# Side chains at the interface of a minibinder and glycogen synthase

The target is glycogen synthase from Lentisphaerota, or possibly one domain of it: MSCESPAIAFDASVVQPPFTGVQNAVREQAAALLELWRPGEAAIITGDDGLARLAAERQAPVFACPPFKAGRTLRIAWQQLCLPRLLRQRRISALHAGAYTAPWRCPVPYLLNVHDVIAIDHPRLCSWRNAAHIRLLLPHSIKNAAVNLVSTHHGADRLRALWGIPSARIVVSPLGVDSERFSAPSSWPAFLPFSEGEPYWLFVGNLEPKKGIDILLDAFARQPGTPAARLVIAGRAAWKCGAVVDRIRNWMPSNQVVWLGSVAAEVLPALYQHAVAFVFPSLCEGFGLPVLEAMAAGTVVIHSDHPAVAEAAGGAGVSAPVGDADALATAMRQVMASPSRQSELREQGQAHARQYTWRRWAETALPLLRQTAARGG

The starting design is a 68-residue minibinder: QTLREFKKIVREFFENFKKELKERGVEMAYSIGTFRLEGELYILVIMHVIDEDGKEHVEIFIFEVLPD

Co-folded model of the target and the binder:
């Protein structure tokens, strides 16, 4: 059967190094859709070689875009200037906009992935540079989308509260996790500068204000006497992190806090699996993928009670109020003191995480894409 | 949205954003221009920023619009 011109284009242009949570989510979403699309049904728009190869393996058309290596500004300019022409020239009937924004005058109806609205709700937690394009484009993109895909009921509530978006144009579809990858037995991470089996708390994320690393450092400092576990931090320095970096460096001579910087994706399962707990004290999130990753790895999760984070955790973690270092420190002590509670939480977390697959996300999105394409055709 | 209508929307946004940035210690100025590419009309906004550390940055926004 020969392939017709695709009716759907998925804009995965956001997928480029350095890979963040949003870019990883969009890559997984594209990969899951590639498994479900009929021959010739849809094309991927990408400048990422890895995603282009995956599409080729699934015999899906690739519409190339520049890789936009250093430039969110250039990517969004391309989206506004060039993407509409591409859609018209290729006779696309519907766009799936993978990350936050669509062309201001989009020539076709579109489905929009709204990963979060943090730049609108909490502008002071975002760099002005990251927020500027989102602040201008996101409200218009949401208001004009045929359907907005959000990851949590909290996200849906935000769209209704901020812009009055009708519930018929909002669909909640939680993100997924590759439970096989994260649960596969992994050896002790030999690069850790301490002996195998010595206990540690884990944080994974870029060092920026919304991640609450300062709250975690406060909670860690409140552990009495000789700490029972070290703190391992995996993530790069990011926006407004100078004070946090100074605090981390003050701990490093004692080897009680270990800062790894960015770690390879292949290393992450081992870091989760061997931790006492993953600690995720974020002030706000769109979903909190690391929560599900740690749970899939069989790791206890201690997290903030931010509504989106709590929704992702589904009661299978230990919750502490946002910004409350004393409560976080207490949760850490209680988990450390009870091996039986650790075992229960590890089991509950793994069972919870197994419900969240990228395939299930795609099975929700695909009928919406097809309906949107039928309207455009 | 026509060019004139869209310029008004853009000015309101950037004037409000300028006030917000000033509260954060960031100075901003912007200019609005137009251009055509392959028969379509566009607005170009160039935003100049002096951040809290005194460093200069430039951001660009592009929008397709209808003629007046």
């Amino acid at each position: 059967m020969s392939c017709e011109s695709p009716a759907i284009a998925f804009d995965a242009s956001v997928v480029q190094p350095p890979f963040t949570g949003v870019q990883n989510a969009v890559r997984e979403q594209a990969a899951a859709l590639l498994e479900l699309w009929r021959p010739g049904e849809a094309a991927i728009i990408t400048g990422d070689d890895g995603l282009a190869r995956l599409a080729a393996e699934r015999q899906a058309p690739v519409f190339a875009c520049p890789p936009f290596k250093a430039g969110r500004t250039l990517r969004i300019a391309w989206q506004q200037l060039c993407l509409p022409r591409l859609l018209r020239q290729r006779r696309i009937s519907a766009l799936h906009a993978g990350a936050y924004t669509a062309p201001w005058r989009c020539p076709v109806p579109y489905l929009l992935n709204v990963h979060d609205v943090i730049a609108i709700d909490h502008p002071r937690l975002c760099s002005w540079r990251n927020a500027a394009h989102i602040r201008l484009l996101l409200p218009h993109s949401i208001k004009n989308a045929a359907v907005n895909l959000v990851s949590t009921h909290h996200g849906a509530d935000r769209l209704r509260a901020l812009w009055g978006i009708p519930s018929a144009r909002i669909v909640v579809s939680p993100l997924g996790v590759d439970s096989e990858r994260f649960s596969a037995p992994s050896s002790w991470p030999a690069f850790l500068p301490f002996s195998e089996g010595e206990p540690y708390w884990l944080f994974v994320g870029n060092l920026e204000p919304k991640k609450g690393i300062d709250i975690l450092l406060d909670a860690f400092a409140r552990q009495p006497g000789t700490p029972a576990a070290r703190l391992v931090i995996a993530g790069r320095a990011a926006w407004k992190c100078g004070a946090v970096v100074d605090r981390i460096r003050n701990w490093m001579p004692s080897n009680q806090v270990v800062w790894l910087g960015s770690v390879a994706a292949e290393v992450l399962p081992a870091l989760y699996q061997h931790a006492v707990a993953f600690v995720f004290p974020s002030l706000c999130e769109g979903f909190g993928l690391p929560v599900l990753e740690a749970m899939a790895a069989g790791t206890v999760v201690i997290h903030s009670d931010h509504p989106a984070v709590a929704e992702a955790a589904g009661g299978a973690g230990v919750s502490a109020p946002v910004g409350d270092a004393d409560a976080l420190a207490t949760a850490m002590r209680q988990v450390m003191a009870s091996p039986s509670r650790q075992s229960e939480l590890r089991e509950q977390g793994q069972a919870h995480a197994r419900q969240y697959t990228w395939r299930r996300w795609a099975e929700t999105a695909l009928p919406l894409l097809r309906q949107t394409a039928a309207r455009g055709g | 949205q026509t060019l004139r209508e869209f310029k008004k929307i853009v000015r309101e946004f950037f004037e409000n954003f300028k006030k917000e940035l000033k509260e954060r210690g960031v100075e901003m100025a912007y200019s609005i221009g137009t251009f055509r590419l392959e028969g379509e009309l566009y607005i170009l906004v160039i935003m100049h920023v002096i951040d809290e550390d005194g460093k200069e940055h430039v951001e660009i926004f592009i929008f397709e619009v209808l003629p007046d």

The site is mostly helical, with hydrophobic target residues (Leu81, Trp104, Trp128, Ala132, Leu136, Leu137) set among arginines (Arg85, Arg105, Arg129, Arg135). The binder meets it with a helix, three strands and their loops. Every residue named here with a number above 68 belongs to the target, and the rest belong to the binder. All structures and effects on binding are computed, not measured. Each variant is made from and compared with the current lead, initially the starting design.

## 1. Phe13Thr + Ala29Asp + Phe63Leu

Phe13, on the binder's helix, rests against target Arg135 and Leu136, while Phe63, on the third strand, meets Trp104, Leu136 and Leu137. Ala29, on the first strand, has no steady partner. This variant's predicted affinity is about the same as the current lead's, and it is not kept.

Thr13 retains only Arg135, Asp29 stays out of the interface, and Leu63 trades Leu136 for Gln80. Elsewhere, new packing on Trp104, Trp128 and Ala132 may offset losses at Leu81 and Arg85.

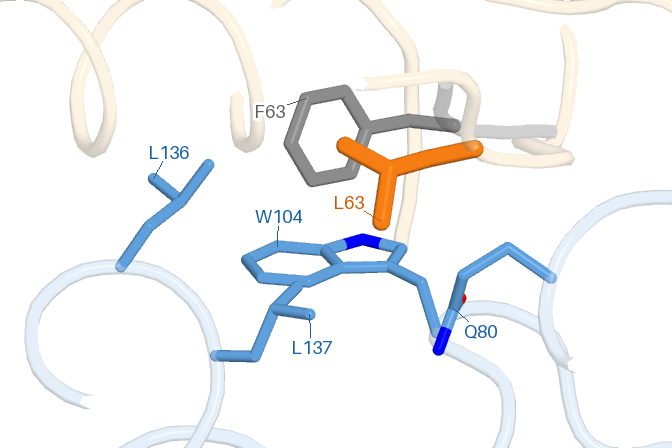
Phe63Leu is shown with the old side chain in gray, the new in orange, and target Gln80, Trp104, Leu136 and Leu137 in blue. Each close-up shows one of several predicted models, with close polar atoms joined by dashes; some don't hold up in repeat predictions, and the text doesn't count them.

## 2. Tyr42Met + Asp51Val + His57Tyr

On the second strand, Tyr42 lies against target Leu81 and Asp51 grazes Trp128. His57, on the third, contacts Trp128 and hydrogen-bonds to Arg129. Taken together, these mutations are predicted to disfavor binding strongly, and they are dropped.

The variant cannot be placed reliably on the target, so there are no new contacts to explain the loss.

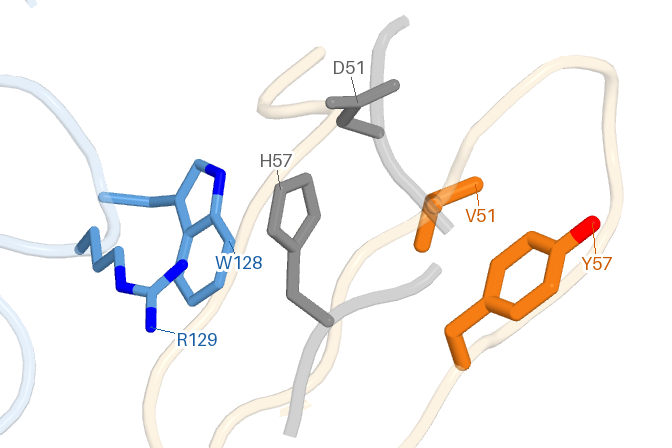
His57Tyr and Asp51Val are laid onto the earlier design's pose, beside target Trp128 and Arg129.

## 3. Phe35Met + Glu52Val + Phe61Asn

Phe35, on the first strand, touches target Leu81, and Glu52, in a loop, makes no lasting contact. Phe61, on the third strand, sits against Ala132, His133 and Leu136. These mutations sharply lower the computed affinity, so the current lead stands.

No dependable pose emerges. A polar asparagine probably suits Phe61's largely hydrophobic niche poorly, though its effect is not isolated.

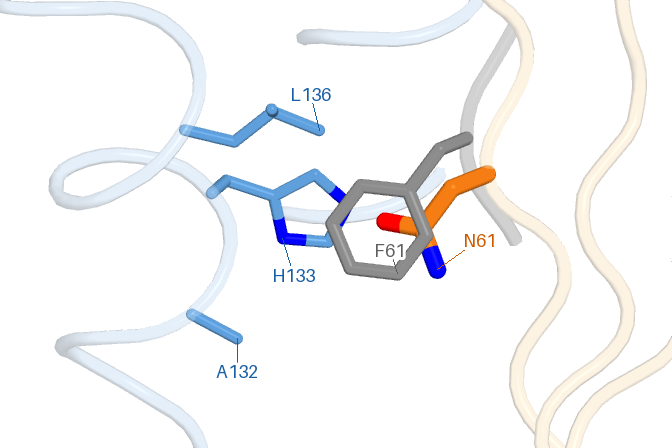
Phe61Asn is overlaid on the earlier pose, with target Ala132, His133 and Leu136.

## 4. Ile62Tyr

Ile62 projects from the third strand onto target Leu81. The Ile62Tyr variant is predicted to bind less tightly than the current lead and is set aside.

Tyr62 reaches both Ala77 and Leu81. Binder Tyr42 gains a hydrogen bond to the Leu81 backbone, while Leu37 loses its contact with Leu81. The larger ring may disturb the cluster around that leucine.

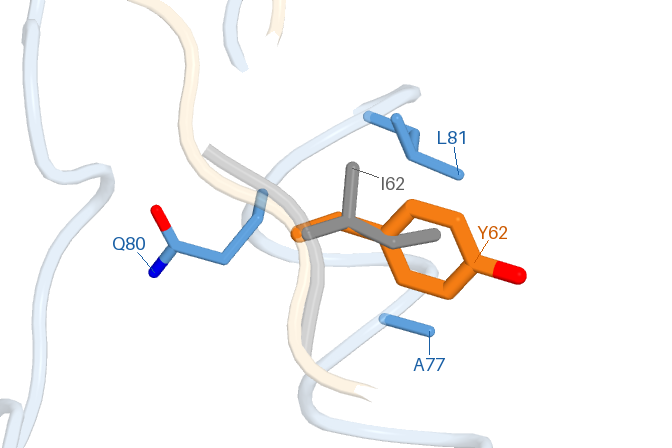
Ile62Tyr is shown with target Ala77, Gln80 and Leu81.

## 5. Glu20Ile + His57Val + Phe61Ser

Glu20, on the helix, forms a salt bridge with target Arg135. His57 engages Trp128 and Arg129, and Phe61 covers Ala132, His133 and Leu136. The combination is a large predicted loss for binding and is discarded.

The binder's placement becomes uncertain. Giving up a charge pair, a hydrogen bond and aromatic packing is plausibly costly, but their shares cannot be separated.

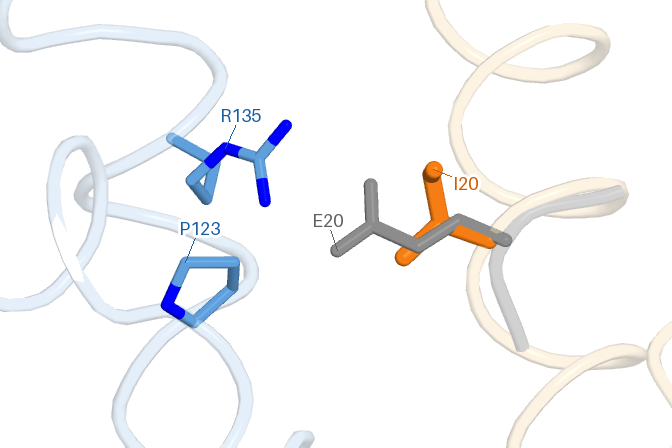
Glu20Ile is superposed on the earlier pose, near target Pro123 and Arg135.

## 6. Phe63Leu

Here Phe63, which lies against target Trp104, Leu136 and Leu137, changes alone. Following Phe63Leu, the modelled complex is more stable, and this variant becomes the current lead.

Leu63 keeps Trp104 and Leu136, and binder Pro67 now meets Arg105. A smaller hydrophobic side chain may let the end of the strand settle more comfortably. The result also suggests that the accompanying mutations in variant 1 cancel this benefit.

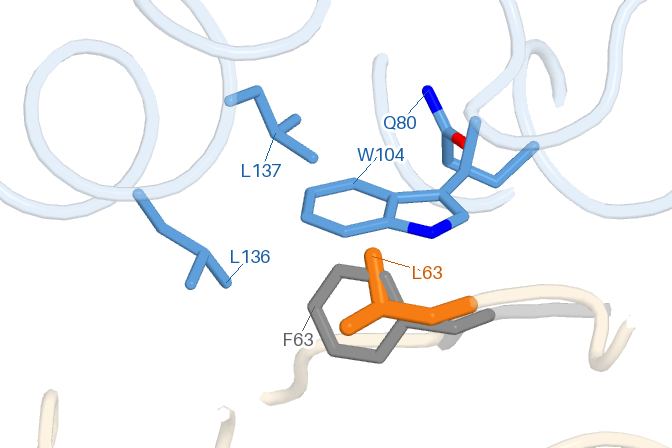
Phe63Leu is shown among target Gln80, Trp104, Leu136 and Leu137.

## 7. Glu64Ile + Leu66Glu + Pro67Thr

Glu64, on the third strand, makes a salt bridge with target Arg105, and Leu66 and Pro67, in the tail beyond it, lean on the same arginine. The variant's predicted affinity is higher than the current lead's, so all three mutations are carried forward.

Ile64 nestles against Gln80, Pro84, Pro103 and Arg105, and its backbone hydrogen-bonds to Gln80 and to the backbone of Arg105. Glu66 and Thr67 only brush the target, while the binder's helix gains contacts with Trp104, Arg135 and His140. Closer seating of the strand may make up for the lost salt bridge, but the gain could also come from the tail mutations.

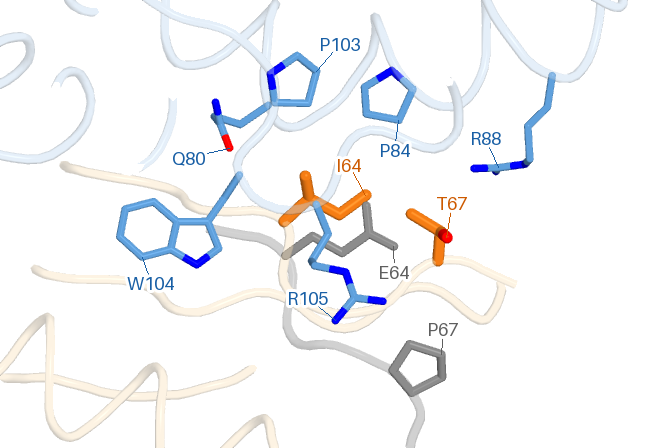
Glu64Ile and Pro67Thr are shown with target Gln80, Pro84, Arg88, Pro103, Trp104 and Arg105.

## 8. Arg24Tyr + Phe61Asp + Leu63Tyr

Arg24, on the helix, hydrogen-bonds to the backbone of target Pro123 and Cys126 and touches Arg124. Phe61 lies on Ala132, His133 and Leu136, and in the current lead Leu63 meets Trp104, Leu136 and Leu137. As a set, these mutations are predicted to disfavor binding heavily, and none is kept.

There is no trustworthy pose to inspect. Putting a carboxylate in Phe61's niche is a likely cause. Asparagine, serine and aspartate there all accompany large predicted losses, although always alongside other mutations.

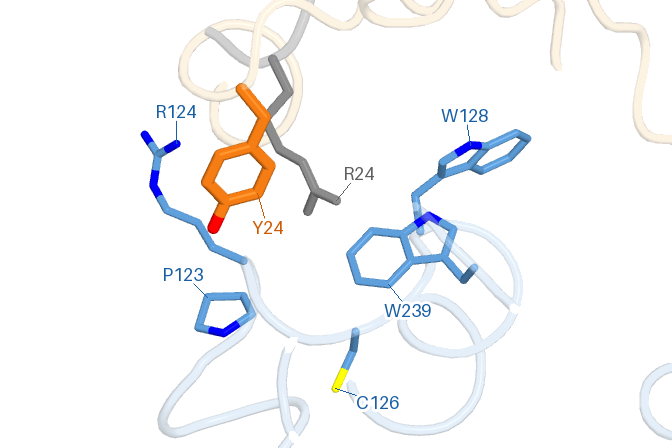
Arg24Tyr is laid onto the earlier pose, with target Pro123, Arg124, Cys126, Trp128 and Trp239.

## 9. Thr67Asp

Thr67, in the tail, makes only glancing contact with target Arg88 and Arg105. Thr67Asp lowers this binder's computed affinity, so threonine stays.

Asp67 skims Arg105 without forming a salt bridge. Binder Glu40 does gain one with Arg105, amid other shifts, while Phe6 leaves His140 and Ile9 leaves Trp104. These mixed changes do not clearly explain the result.

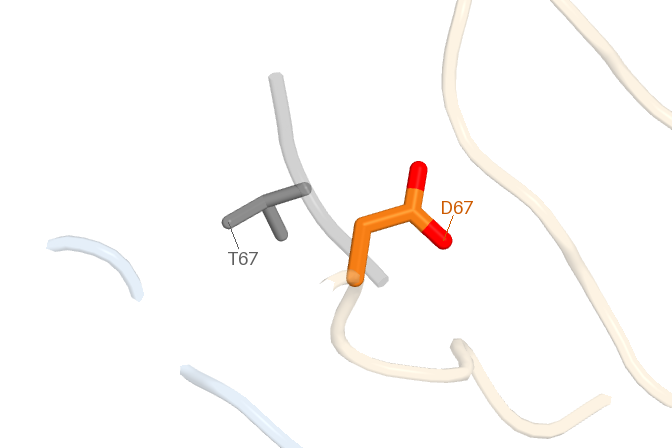
Thr67Asp is shown with the old binder laid onto the new pose and no target residue near enough to draw.

## 10. Phe35Trp

Phe35 belongs to the binder's cluster around target Leu81. The Phe35Trp variant is expected to bind less tightly than the current lead and is not retained.

Trp35 makes no steady contact with the target. The salt bridges from Glu23 to Arg124 and from Glu38 to Arg85 also go, despite new packing by residues 63 to 65. The indole may be too bulky to take the phenyl ring's place.

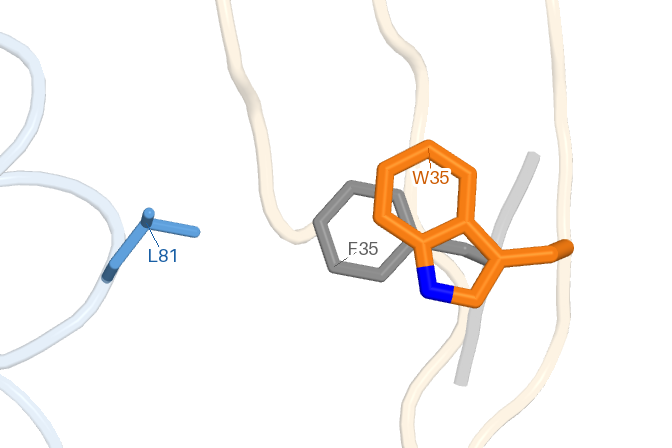
Phe35Trp is shown beside target Leu81.

## 11. Phe6Leu + Leu37Val + Glu52Gln

Phe6, early in the helix, contacts target Trp104, Arg105 and His140. Leu37, on the first strand, just reaches Arg85, and the loop residue Glu52 grazes Trp128. This combination is a predicted loss for binding, and the current lead remains.

Leu6 hardly reaches Trp104, and Ile9 loses its contact there. Val37 stays marginal and Gln52 has no steady partner. Looser contact with Trp104 may be responsible, though the mutations are not tested separately.

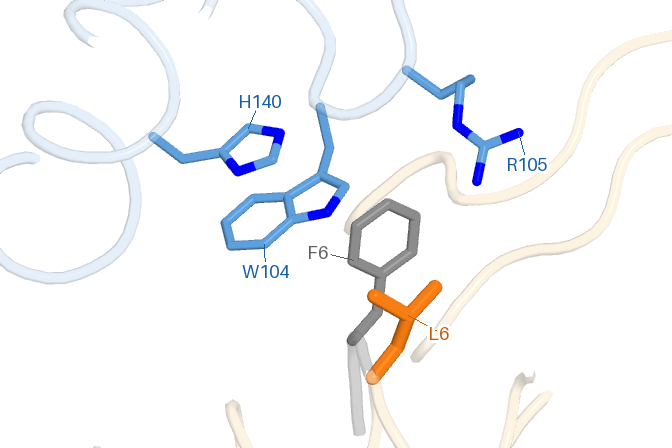
Phe6Leu is shown with target Trp104, Arg105 and His140.

## 12. Phe6Thr + Val49Ala + Ile64Glu

Phe6 rests on target Trp104, Arg105 and His140, and Val49, on the second strand, touches Trp128. Ile64 lies against Gln80, Pro84, Pro103 and Arg105, with its backbone hydrogen bonds. Following these mutations, the complex is predicted to be more stable, and the variant becomes the current lead.

Thr6 both touches and hydrogen-bonds to Trp104, and Ala49 still reaches Trp128. The restored Glu64 gives up the backbone bonds but forms salt bridges with Arg88 and Arg105. Gln1 picks up His140, while Leu63 leaves Leu136 and Leu137. Well-placed polar interactions may outweigh the lost packing, but no single mutation can take the credit.

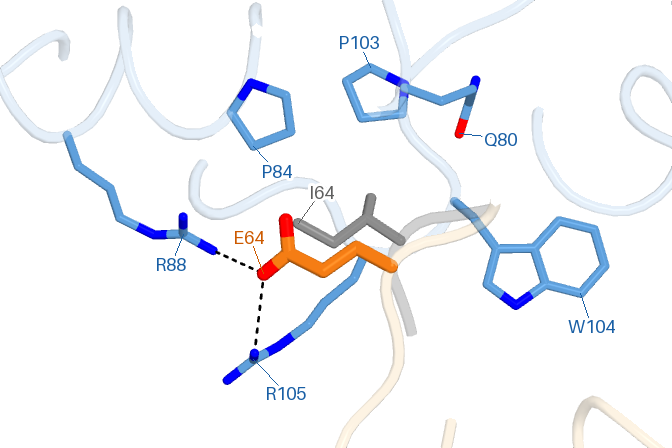
Ile64Glu is shown with target Gln80, Pro84, Arg88, Pro103, Trp104 and Arg105.

## 13. Gln1Met

Gln1, at the binder's amino terminus, lies against target His140. The Gln1Met variant's computed affinity is about the same as the current lead's, and glutamine stays.

Met1 keeps His140 and adds Trp104. Chain ends tend to be mobile, which may make the added contact worth little.

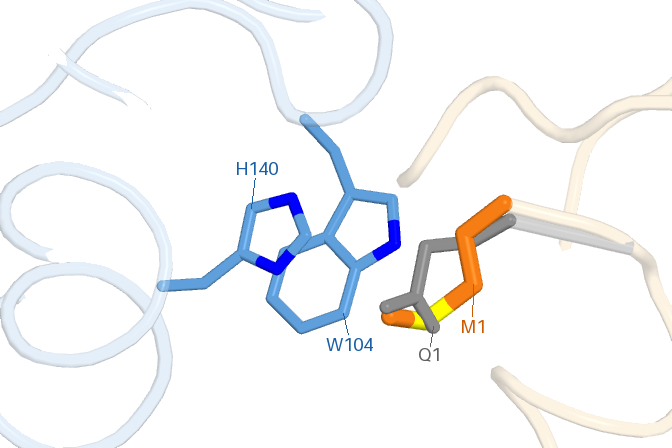
Gln1Met is shown beside target Trp104 and His140.

## 14. Arg24Glu

Arg24 hydrogen-bonds to the target backbone at Pro123 and Cys126 and touches Arg124 and Trp128, with its positive charge near those of Arg124 and Arg135. Taken on its own, Arg24Glu is predicted to be roughly neutral for binding, and it is not adopted.

Glu24 replaces those contacts with a salt bridge to Arg124. Better charge matching probably balances the lost hydrogen bonds and packing.

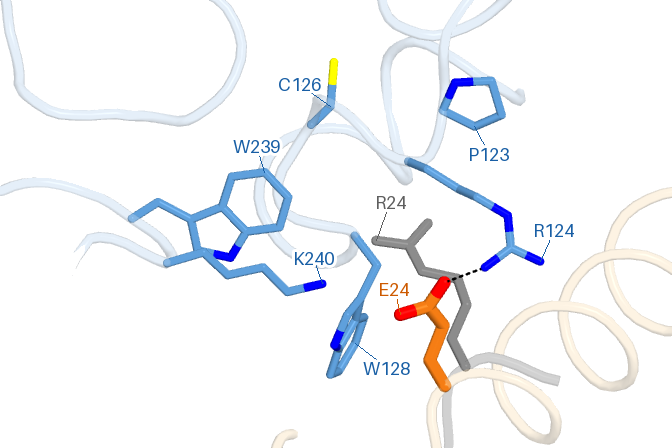
Arg24Glu is shown with target Pro123, Arg124, Cys126, Trp128, Trp239 and Lys240.

## 15. Leu21Ile

Leu21, on the helix, sits against target Trp128. Leu21Ile leaves the predicted affinity essentially unchanged, so leucine remains.

Ile21 still meets Trp128, although binder Met47 no longer does. Either isomer seems to supply enough hydrophobic surface here.

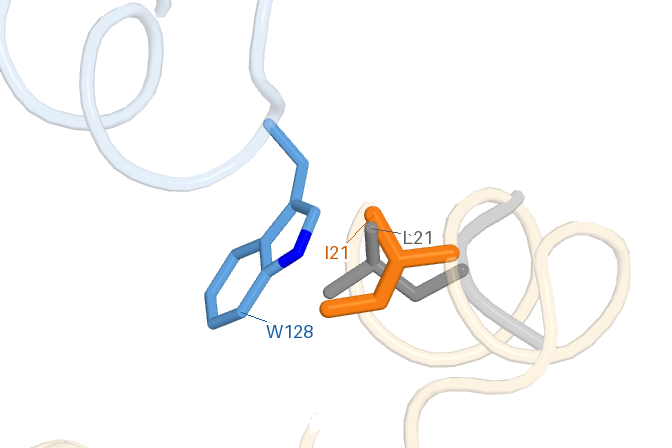
Leu21Ile is shown against target Trp128.

## What this target wants from a binder

The best design overall is variant 12, which is predicted to bind far better than the start and has a confidently modelled interface. It carries Phe6Thr + Val49Ala + Phe63Leu + Leu66Glu + Pro67Thr, with position 64 back at glutamate.

Its sequence is: QTLRETKKIVREFFENFKKELKERGVEMAYSIGTFRLEGELYILVIMHAIDEDGKEHVEIFILEVETD

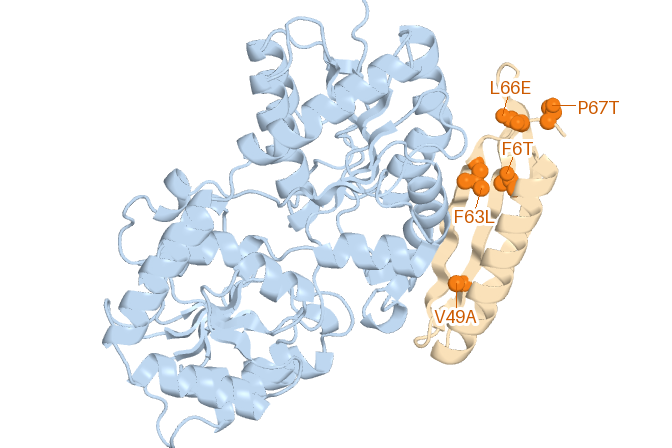
The final complex is shown with the target in pale blue, the binder in pale orange, and side chains that differ from the start as orange spheres.

The predictions favor a hydrophobic center with carefully sized side chains. Binder Phe61 covers target Ala132, His133 and Leu136, flanked by Phe13 and Phe17. Phe35, Leu37, Tyr42 and Ile62 surround Leu81, while Leu21, Met47, Ala49 and His57 meet Trp128. Beside Trp104, leucine is preferred to phenylalanine at position 63, the only gain traced to a single mutation.

Around that center, they favor polar groups with definite partners: Thr6 with target Trp104, Glu20 with Arg135, Glu38 with Arg85, Glu59 with Arg129, and Glu40, Glu64 and Glu66 with the patch formed by Arg88 and Arg105. This preference rests on modelled contacts and combined mutations. Methionine at position 1, isoleucine at 21 and glutamate at 24 are tolerated without predicted benefit.

The predictions argue against bulkier rings near Leu81, namely tryptophan at 35 or tyrosine at 62, and against aspartate at 67. Every variant that puts a polar residue at 61 or replaces His57 fares far worse, so although neither position is tested alone, keeping both residues is the cautious choice.